Scientist: The target is the Peptidase M15A C-terminal domain-containing protein from an Ignavibacteriales bacterium.

Target sequence: MLENLKNKLDYYKITNFTIDEITMGRIIPEQLLWNILPTIRVLQELRSKYDKPIFIESSYRSPSYNKLVKGKKKSLHLDFNAFDFTVKDKEDLTSLFLQLDIWDKEYHFQFLPKAGSMGIGFYENRFIHLDTRATLKRISPARW

Starting minibinder: MFALGHPFADAAKKKGYTDEKIANMTFEEVKDLLISIGEKGYSEDAYREFHNQVRYIYKNIVLK

The two are predicted to dock like this:
């Protein structure tokens, strides 16, 4: 299961994030495993452009855990399609958010279903939420 | 389990816990702290997942 995910990560040249970082050590339901691929491809390109470490703070959430952390009932973390990520220099988060928003509006990532495929949440001085919700046919884009 | 967003981290800091102590809290310590701040009635699996998340974040992100 994870071996197949590892092969896909290698194919798409995801060089700055390990399986352990992407899964955060959780067991991912098999039927959800591929949902993270479009999102990690976006994050890898952001990492390459930023050229400084990006730290994943949340990825998959089980339903029970999502409830404990007050996550939304339809959170894309439940579908293994989302990352919350941060950086060392928190002031850089504003420019990273704007870059993701521009890329989404301009349809930079043509492997996504359409322009405006991403959910992006900006938590100033804390982290960014990123998902590619259109790949799961959820209402898109979303910003908060 | 957002080191930055969930009240768990603030509660731990109020008890005087260092980042090193938080990274090494036992399951029972994490669960008891969550209950003390009102996070009651969740499944055992939810509390274990939270504990695992705290350990992961603190050992691999905060302390690194």
């Amino acid at each position: 299961m994870l071996e197949n995910l590892k092969n896909k990560l290698d194919y798409y040249k995801i060089t700055n994030f390990t399986i352990d970082e992407i899964t955060m050590g959780r067991i991912i339901p098999e039927q959800l495993l591929w949902n993270i691929l479009p999102t990690i491809r976006v994050l890898q390109e952001l990492r390459s452009k930023y050229d400084k470490p990006i730290f994943i703070e949340s990825s998959y959430r089980s339903p029970s855990y999502n409830k404990l952390v007050k996550g939304k009932k339809k959170s894309l973390h439940l579908d293994f399609n989302a990352f919350d990520f941060t950086v060392k220099d928190k002031e850089d988060l504003t420019s990273l958010f704007l870059q993701l928003d521009i890329w989404d509006k301009e349809y930079h990532f043509q492997f996504l279903p359409k322009a405006g495929s991403m959910g992006i949440g900006f938590y100033e001085n804390r982290f960014i939420h990123l998902d590619t919700r259109a790949t799961l046919k959820r209402i898109s884009p979303a910003r908060w | 389990m957002f080191a930055l967003g969930h009240p768990f981290a603030d509660a731990a800091k109020k008890k005087g816990y260092t980042d090193e102590k938080i990274a090494n809290m036992t399951f029972e310590e994490v669960k008891d702290l969550l209950i003390s701040i009102g996070e009651k009635g969740y499944s055992e699996d939810a509390y274990r997942e939270f504990h695992n998340q705290v350990r992961y974040i603190y050992k691999n992100i905060v302390l690194k």

Colleague: All structures and binding effects here are computed predictions, not experimental measurements.

Scientist: What does Asp45→Glu do in the binder's fourth helix?

Colleague: It is predicted to be neutral. Aspartate has no stable partner, and the longer glutamate only grazes target Ser62. Binder Ser43 and Tyr56 gain hydrogen bonds to target Ser64 and the Ile56 backbone, respectively, without evident benefit. The starting design remains the parent on which swaps are made.

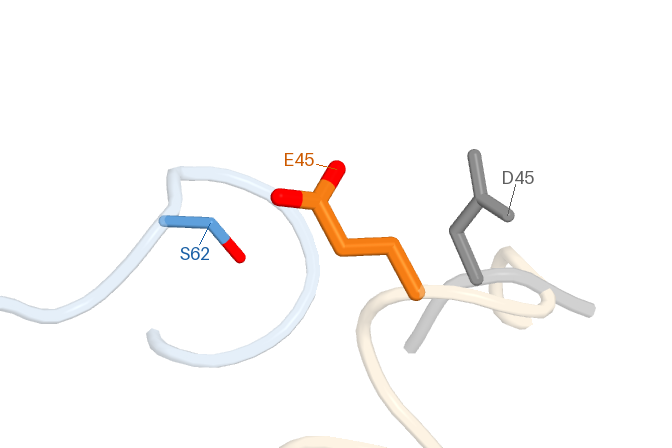
Asp45→Glu near target Ser62, with the old side chain gray, the new one orange and target residues blue. Each close-up shows one of several predicted models, with close polar atoms joined by dashes; the text counts only contacts that most of the models share.

Scientist: And Gly5→Ile, in the binder's opening loop?

Colleague: Predicted affinity is lower. Glycine just brushes target Arg126, and the variant cannot be placed reliably. A branched, nonpolar side chain may fit poorly beside that charged group.

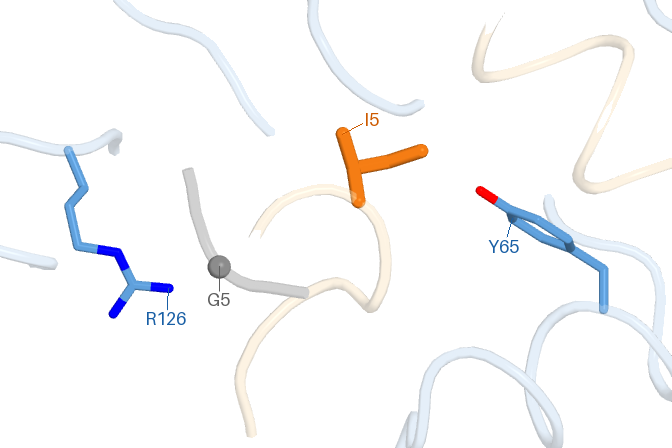
Gly5→Ile overlaid on the parent's pose, with target Tyr65 and Arg126.

Scientist: What about Glu49→Lys in the fourth helix?

Colleague: That is predicted to diminish binding greatly. Glu49 lies against target Arg26 and Tyr65, forms a salt bridge with Arg26, and hydrogen-bonds to both the side chain and backbone of Ser62. The variant has no dependable pose, plausibly because lysine repels the arginine and cannot accept hydrogen bonds.

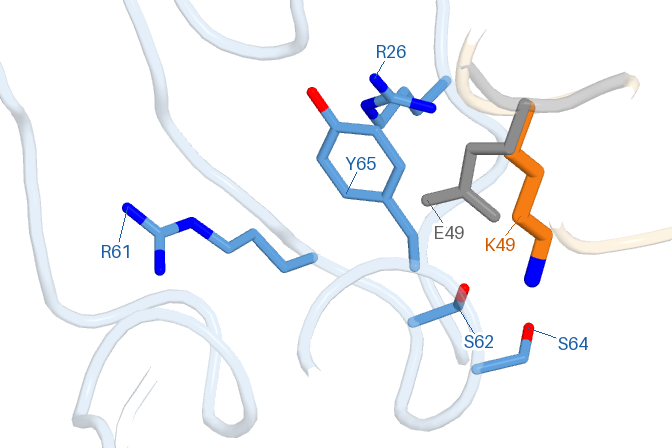
Glu49→Lys overlaid on the parent's pose, with target Arg26, Ser62 and Tyr65.

Scientist: How does Leu34→Ala/Glu49→Ile fare?

Colleague: Predicted affinity is far lower, and the binding geometry is uncertain. Leu34, in the binder's third helix, only skims target Leu68 in the parent. Isoleucine cannot supply Glu49's polar bonds, a likely cost, though the swaps' effects are not separated.

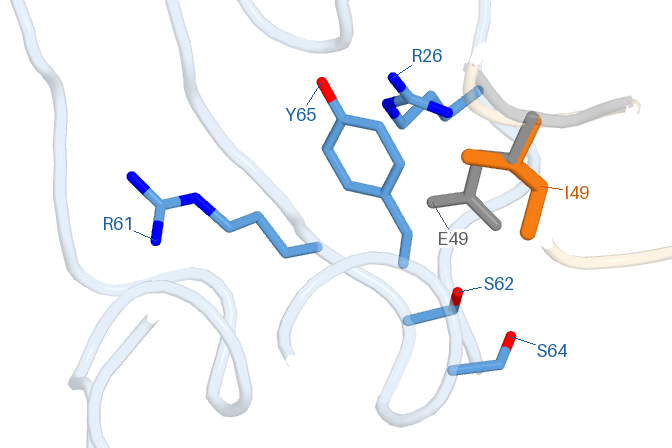
Glu49→Ile overlaid on the parent's pose, with target Arg26, Ser62 and Tyr65.

Scientist: And Phe2→Leu in the opening loop?

Colleague: The swap is predicted to be neutral, so the parent stays. Neither side chain engages the target steadily. Binder Ser43 again gains a hydrogen bond to target Ser64, with no clear payoff.

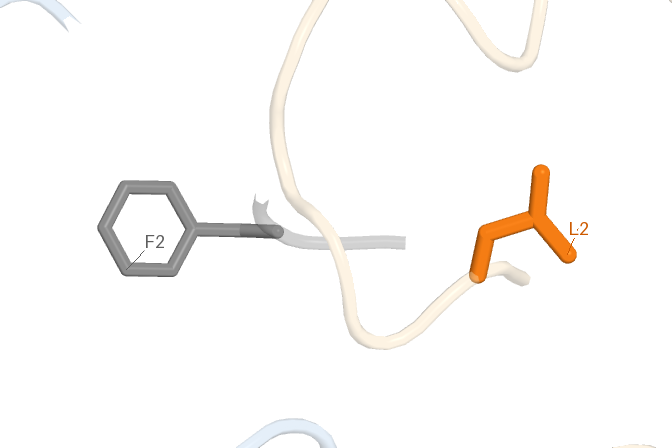
Phe2→Leu, with no target residue near enough to draw.

Scientist: What happens with Glu49→Asn?

Colleague: It is predicted to be strongly deleterious, and no trustworthy pose emerges. Asparagine is polar but shorter and uncharged, so it cannot form the salt bridge to target Arg26 and may fall short of Ser62.

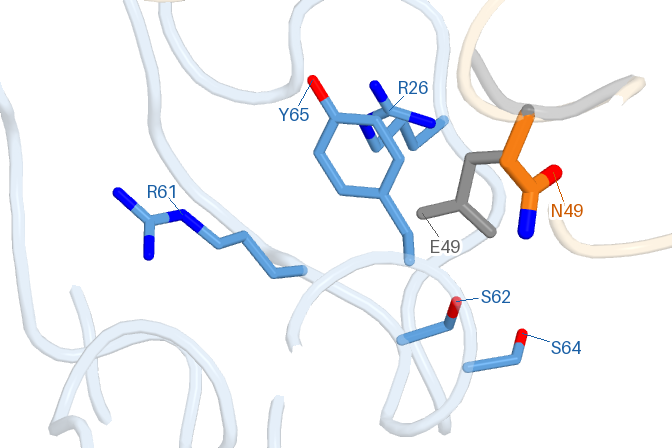
Glu49→Asn overlaid on the parent's pose, with target Arg26, Ser62 and Tyr65.

Scientist: And Glu49→Gln/Tyr56→Glu, both in the fourth helix?

Colleague: Predicted affinity is much lower, with the new contacts unresolved. Glutamine keeps glutamate's length but lacks its charge. The parent's Tyr56 rests on target Met24 and hydrogen-bonds to the Asp20 backbone; glutamate would remove the ring and bring an acid near an acid. Either swap could be responsible.

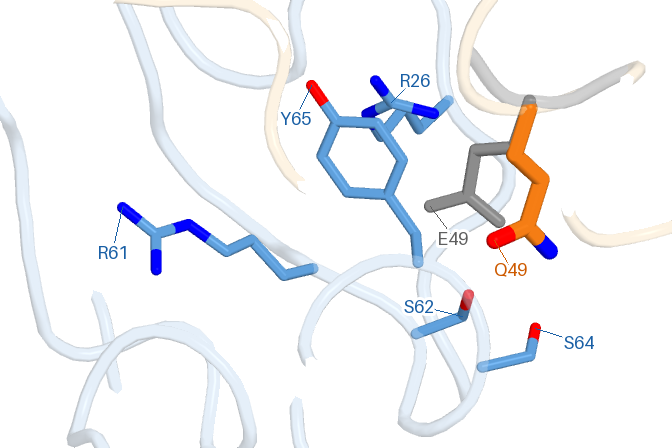
Glu49→Gln overlaid on the parent's pose, with target Arg26, Ser62 and Tyr65.

Scientist: What about the adjacent pair Glu49→Arg/Phe50→His?

Colleague: Together they are predicted to diminish binding sharply, leaving no reliable placement. Arginine would face target Arg26 with a like charge. Binder Phe50 nestles against target Tyr65, Leu68 and Val69, a hydrophobic patch that probably suits polar histidine less, but its share of the loss is unknown.

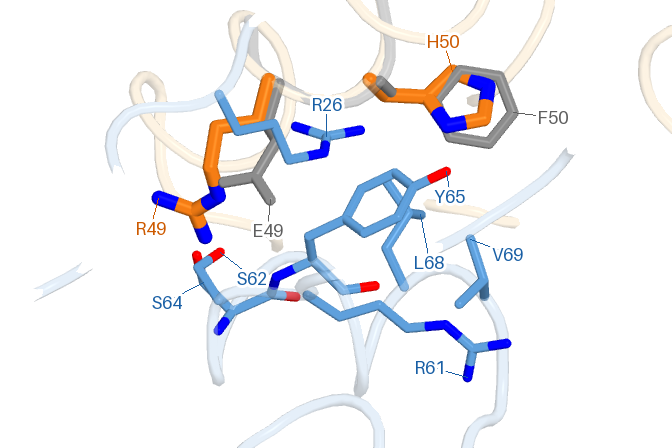
Glu49→Arg/Phe50→His overlaid on the parent's pose, with target Arg26, Ser62, Tyr65, Leu68 and Val69.

Scientist: What does Gly5→His do?

Colleague: It is predicted to boost binding, and this variant becomes the parent. Where glycine hardly reaches target Arg126, histidine hydrogen-bonds to it and leans on Phe127. A flat, polar ring seems to suit both neighbors in a way isoleucine cannot.

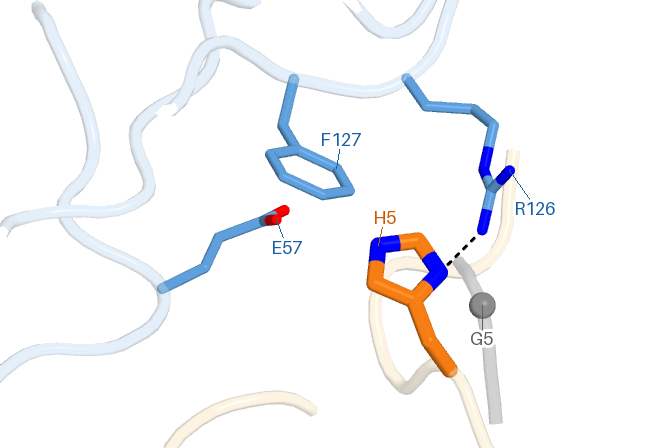
Gly5→His with target Glu57, Arg126 and Phe127.

Scientist: And the loop swaps His5→Glu/Ser43→Thr?

Colleague: Predicted affinity is lower than the new parent's. Glu5 forms a salt bridge with target Arg126 but gives up histidine's contact with Phe127. Thr43 sits against target Ser64, with a backbone hydrogen bond replacing serine's bond. Binder Ala3 loses target Glu57, while binder His6 and Ala46 gain contacts with target Leu68 and Tyr65, respectively. Lost ring packing may outweigh the gains, but neither swap is isolated.

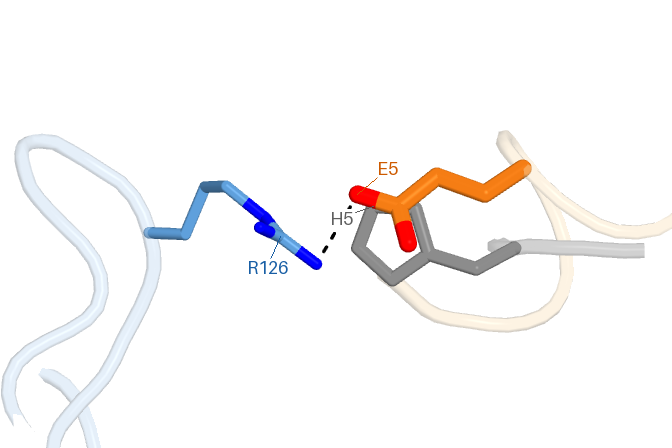
His5→Glu with target Arg126, the parent overlaid on the variant's pose.

Scientist: How about Gln53→Arg in the fourth helix?

Colleague: It is predicted to be highly deleterious. In the starting design, Gln53 contacts target Tyr65 and hydrogen-bonds to Arg26 and the Glu57 backbone. The variant's placement is uncertain; arginine may crowd this site and repel target Arg26.

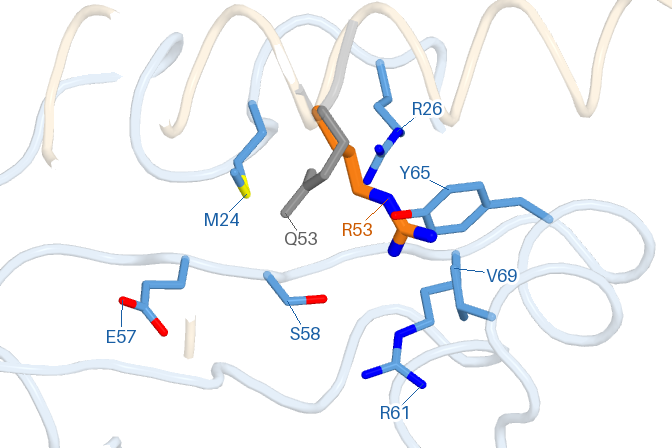
Gln53→Arg overlaid on the parent's pose, with target Met24, Arg26, Glu57 and Tyr65.

Scientist: And Glu49→Tyr?

Colleague: Predicted affinity is far lower, without a credible pose. In this parent, Glu49 touches target Arg26 and Tyr65 and hydrogen-bonds to Ser62. A bulky neutral ring apparently cannot stand in for the carboxylate, consistent with the other replacements here.

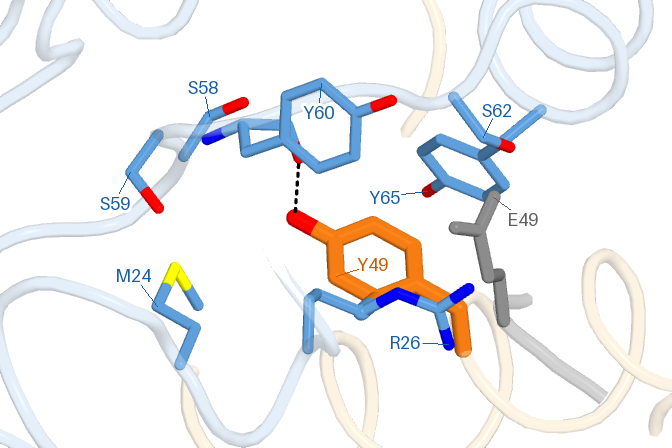
Glu49→Tyr with target Met24, Arg26, Ser62 and Tyr65.

Scientist: What does the loop swap Glu39→Thr do?

Colleague: It is predicted to diminish binding. The salt bridge to target Lys70 gives way to contact with Leu68, and binder His5 loses its hydrogen bond to target Arg126. Threonine's packing seems too little to compensate.

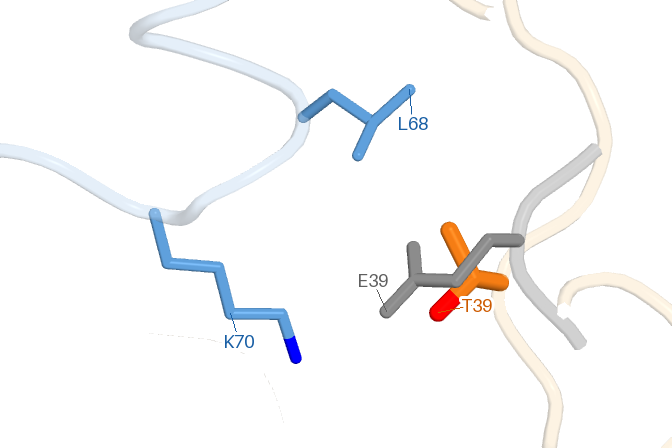
Glu39→Thr with target Leu68 and Lys70.

Scientist: And Ala3→Glu/His6→Arg, in the opening loop and first helix?

Colleague: The pair is predicted to be beneficial and joins the parent. Position 3 trades contact with target Glu57 for packing against Arg126 and Phe127, plus a salt bridge to Arg126. Binder His6 only grazes target Leu68 and Val69, whereas its replacement approaches target Arg126, a potentially repulsive pairing. Binder Leu4 now settles against target Ser58 and Tyr65, while His5 on the binder loses both its partners. The new salt bridge and packing may outweigh those costs, though neither swap can be credited alone.

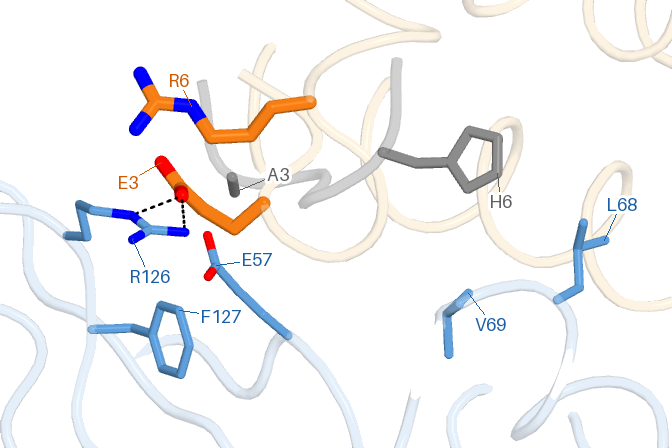
Ala3→Glu/His6→Arg with target Glu57, Leu68, Val69, Arg126 and Phe127.

Scientist: What about Asn52→Gln in the fourth helix?

Colleague: Predicted affinity is much higher, making this the parent. Asparagine scarcely meets target Arg26, but glutamine hydrogen-bonds to it and to the Met24 backbone. One extra methylene probably gives the amide the reach it needs. Binder Gln53 shifts its hydrogen bond from target Arg26 to the Met24 backbone, and binder Arg6 now lies against target Arg126.

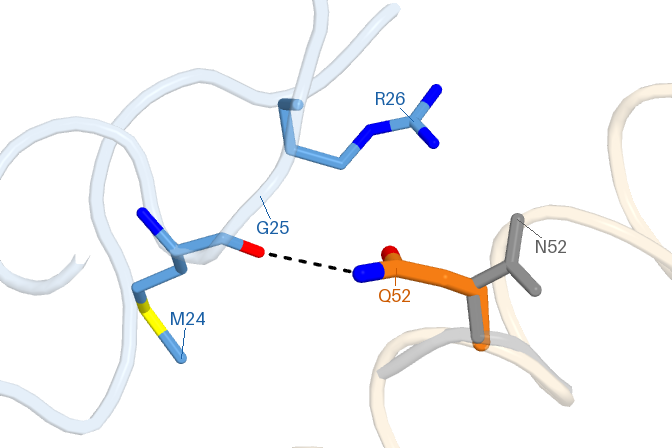
Asn52→Gln with target Met24, Gly25 and Arg26.

Scientist: How does Tyr42→Arg fare, in the loop before that helix?

Colleague: It is predicted to diminish binding severely. Tyrosine covers target Lys67 and Leu68 and hydrogen-bonds to Lys70. Arginine keeps only the Leu68 contact and puts positive charge near Lys70, probably a poor match. Binder Ile57 also loses touch with target Glu57.

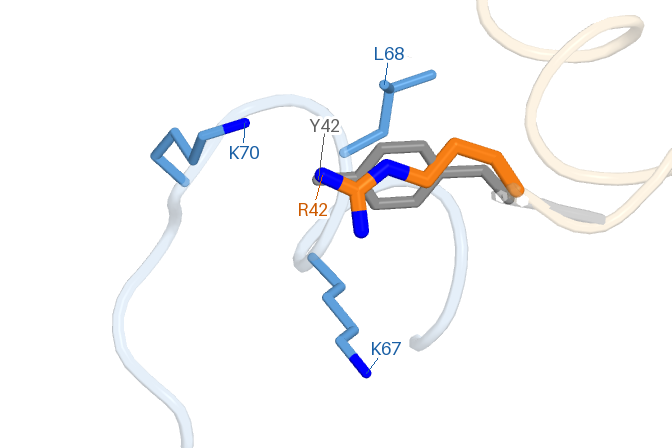
Tyr42→Arg with target Lys67, Leu68 and Lys70.

Scientist: And Tyr42→Leu?

Colleague: Predicted affinity is again far lower. Leucine retains target Leu68 but engages neither lysine. Binder Glu49 exchanges its bond to the target's Ser62 backbone for one to Ser64, and binder Arg6 and Ala46 lose packing. Since leucine is uncharged, repulsion cannot explain both results; tyrosine's ring and hydroxyl probably matter.

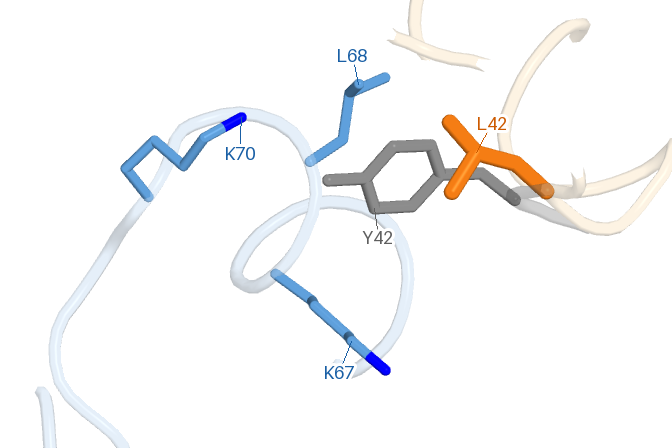
Tyr42→Leu with target Lys67, Leu68 and Lys70.

Scientist: Which design comes out best overall?

Colleague: The one carrying Ala3→Glu/Gly5→His/His6→Arg/Asn52→Gln. Its predicted affinity is far higher than the starting design's, and its interface is modelled with confidence.

Final sequence: MFELHRPFADAAKKKGYTDEKIANMTFEEVKDLLISIGEKGYSEDAYREFHQQVRYIYKNIVLK

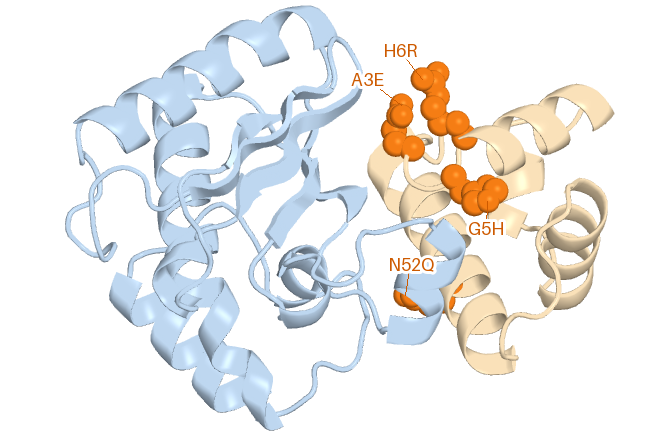
The final complex, with the target pale blue, the binder pale orange and side chains changed from the start as orange spheres.

Scientist: So what does this target want from a binder?

Colleague: The predictions favor a fourth helix that meets target Met24, Arg26 and Ser62 with polar groups of suitable length and charge: glutamate at binder position 49 and glutamines at 52 and 53. Around them, binder Phe50 covers target Tyr65, Leu68 and Val69, while binder Tyr56, Ile57 and Ile61 extend the packing over target Asp20, Met24, Phe55 and Glu57, though no variant isolates their contributions.

In the preceding loop, they favor binder Tyr42 and Glu39 facing target Lys70 and its neighbors. At target Arg126 and Phe127, they favor a polar bond combined with packing, supplied first by binder His5 and later by Glu3.

They disfavor replacing binder Glu49 or Tyr42, putting isoleucine at position 5, and bringing positive charge toward target Arg26 or Lys70. An added hydrogen bond or salt bridge does not always raise predicted affinity, so weigh it against the contacts it displaces.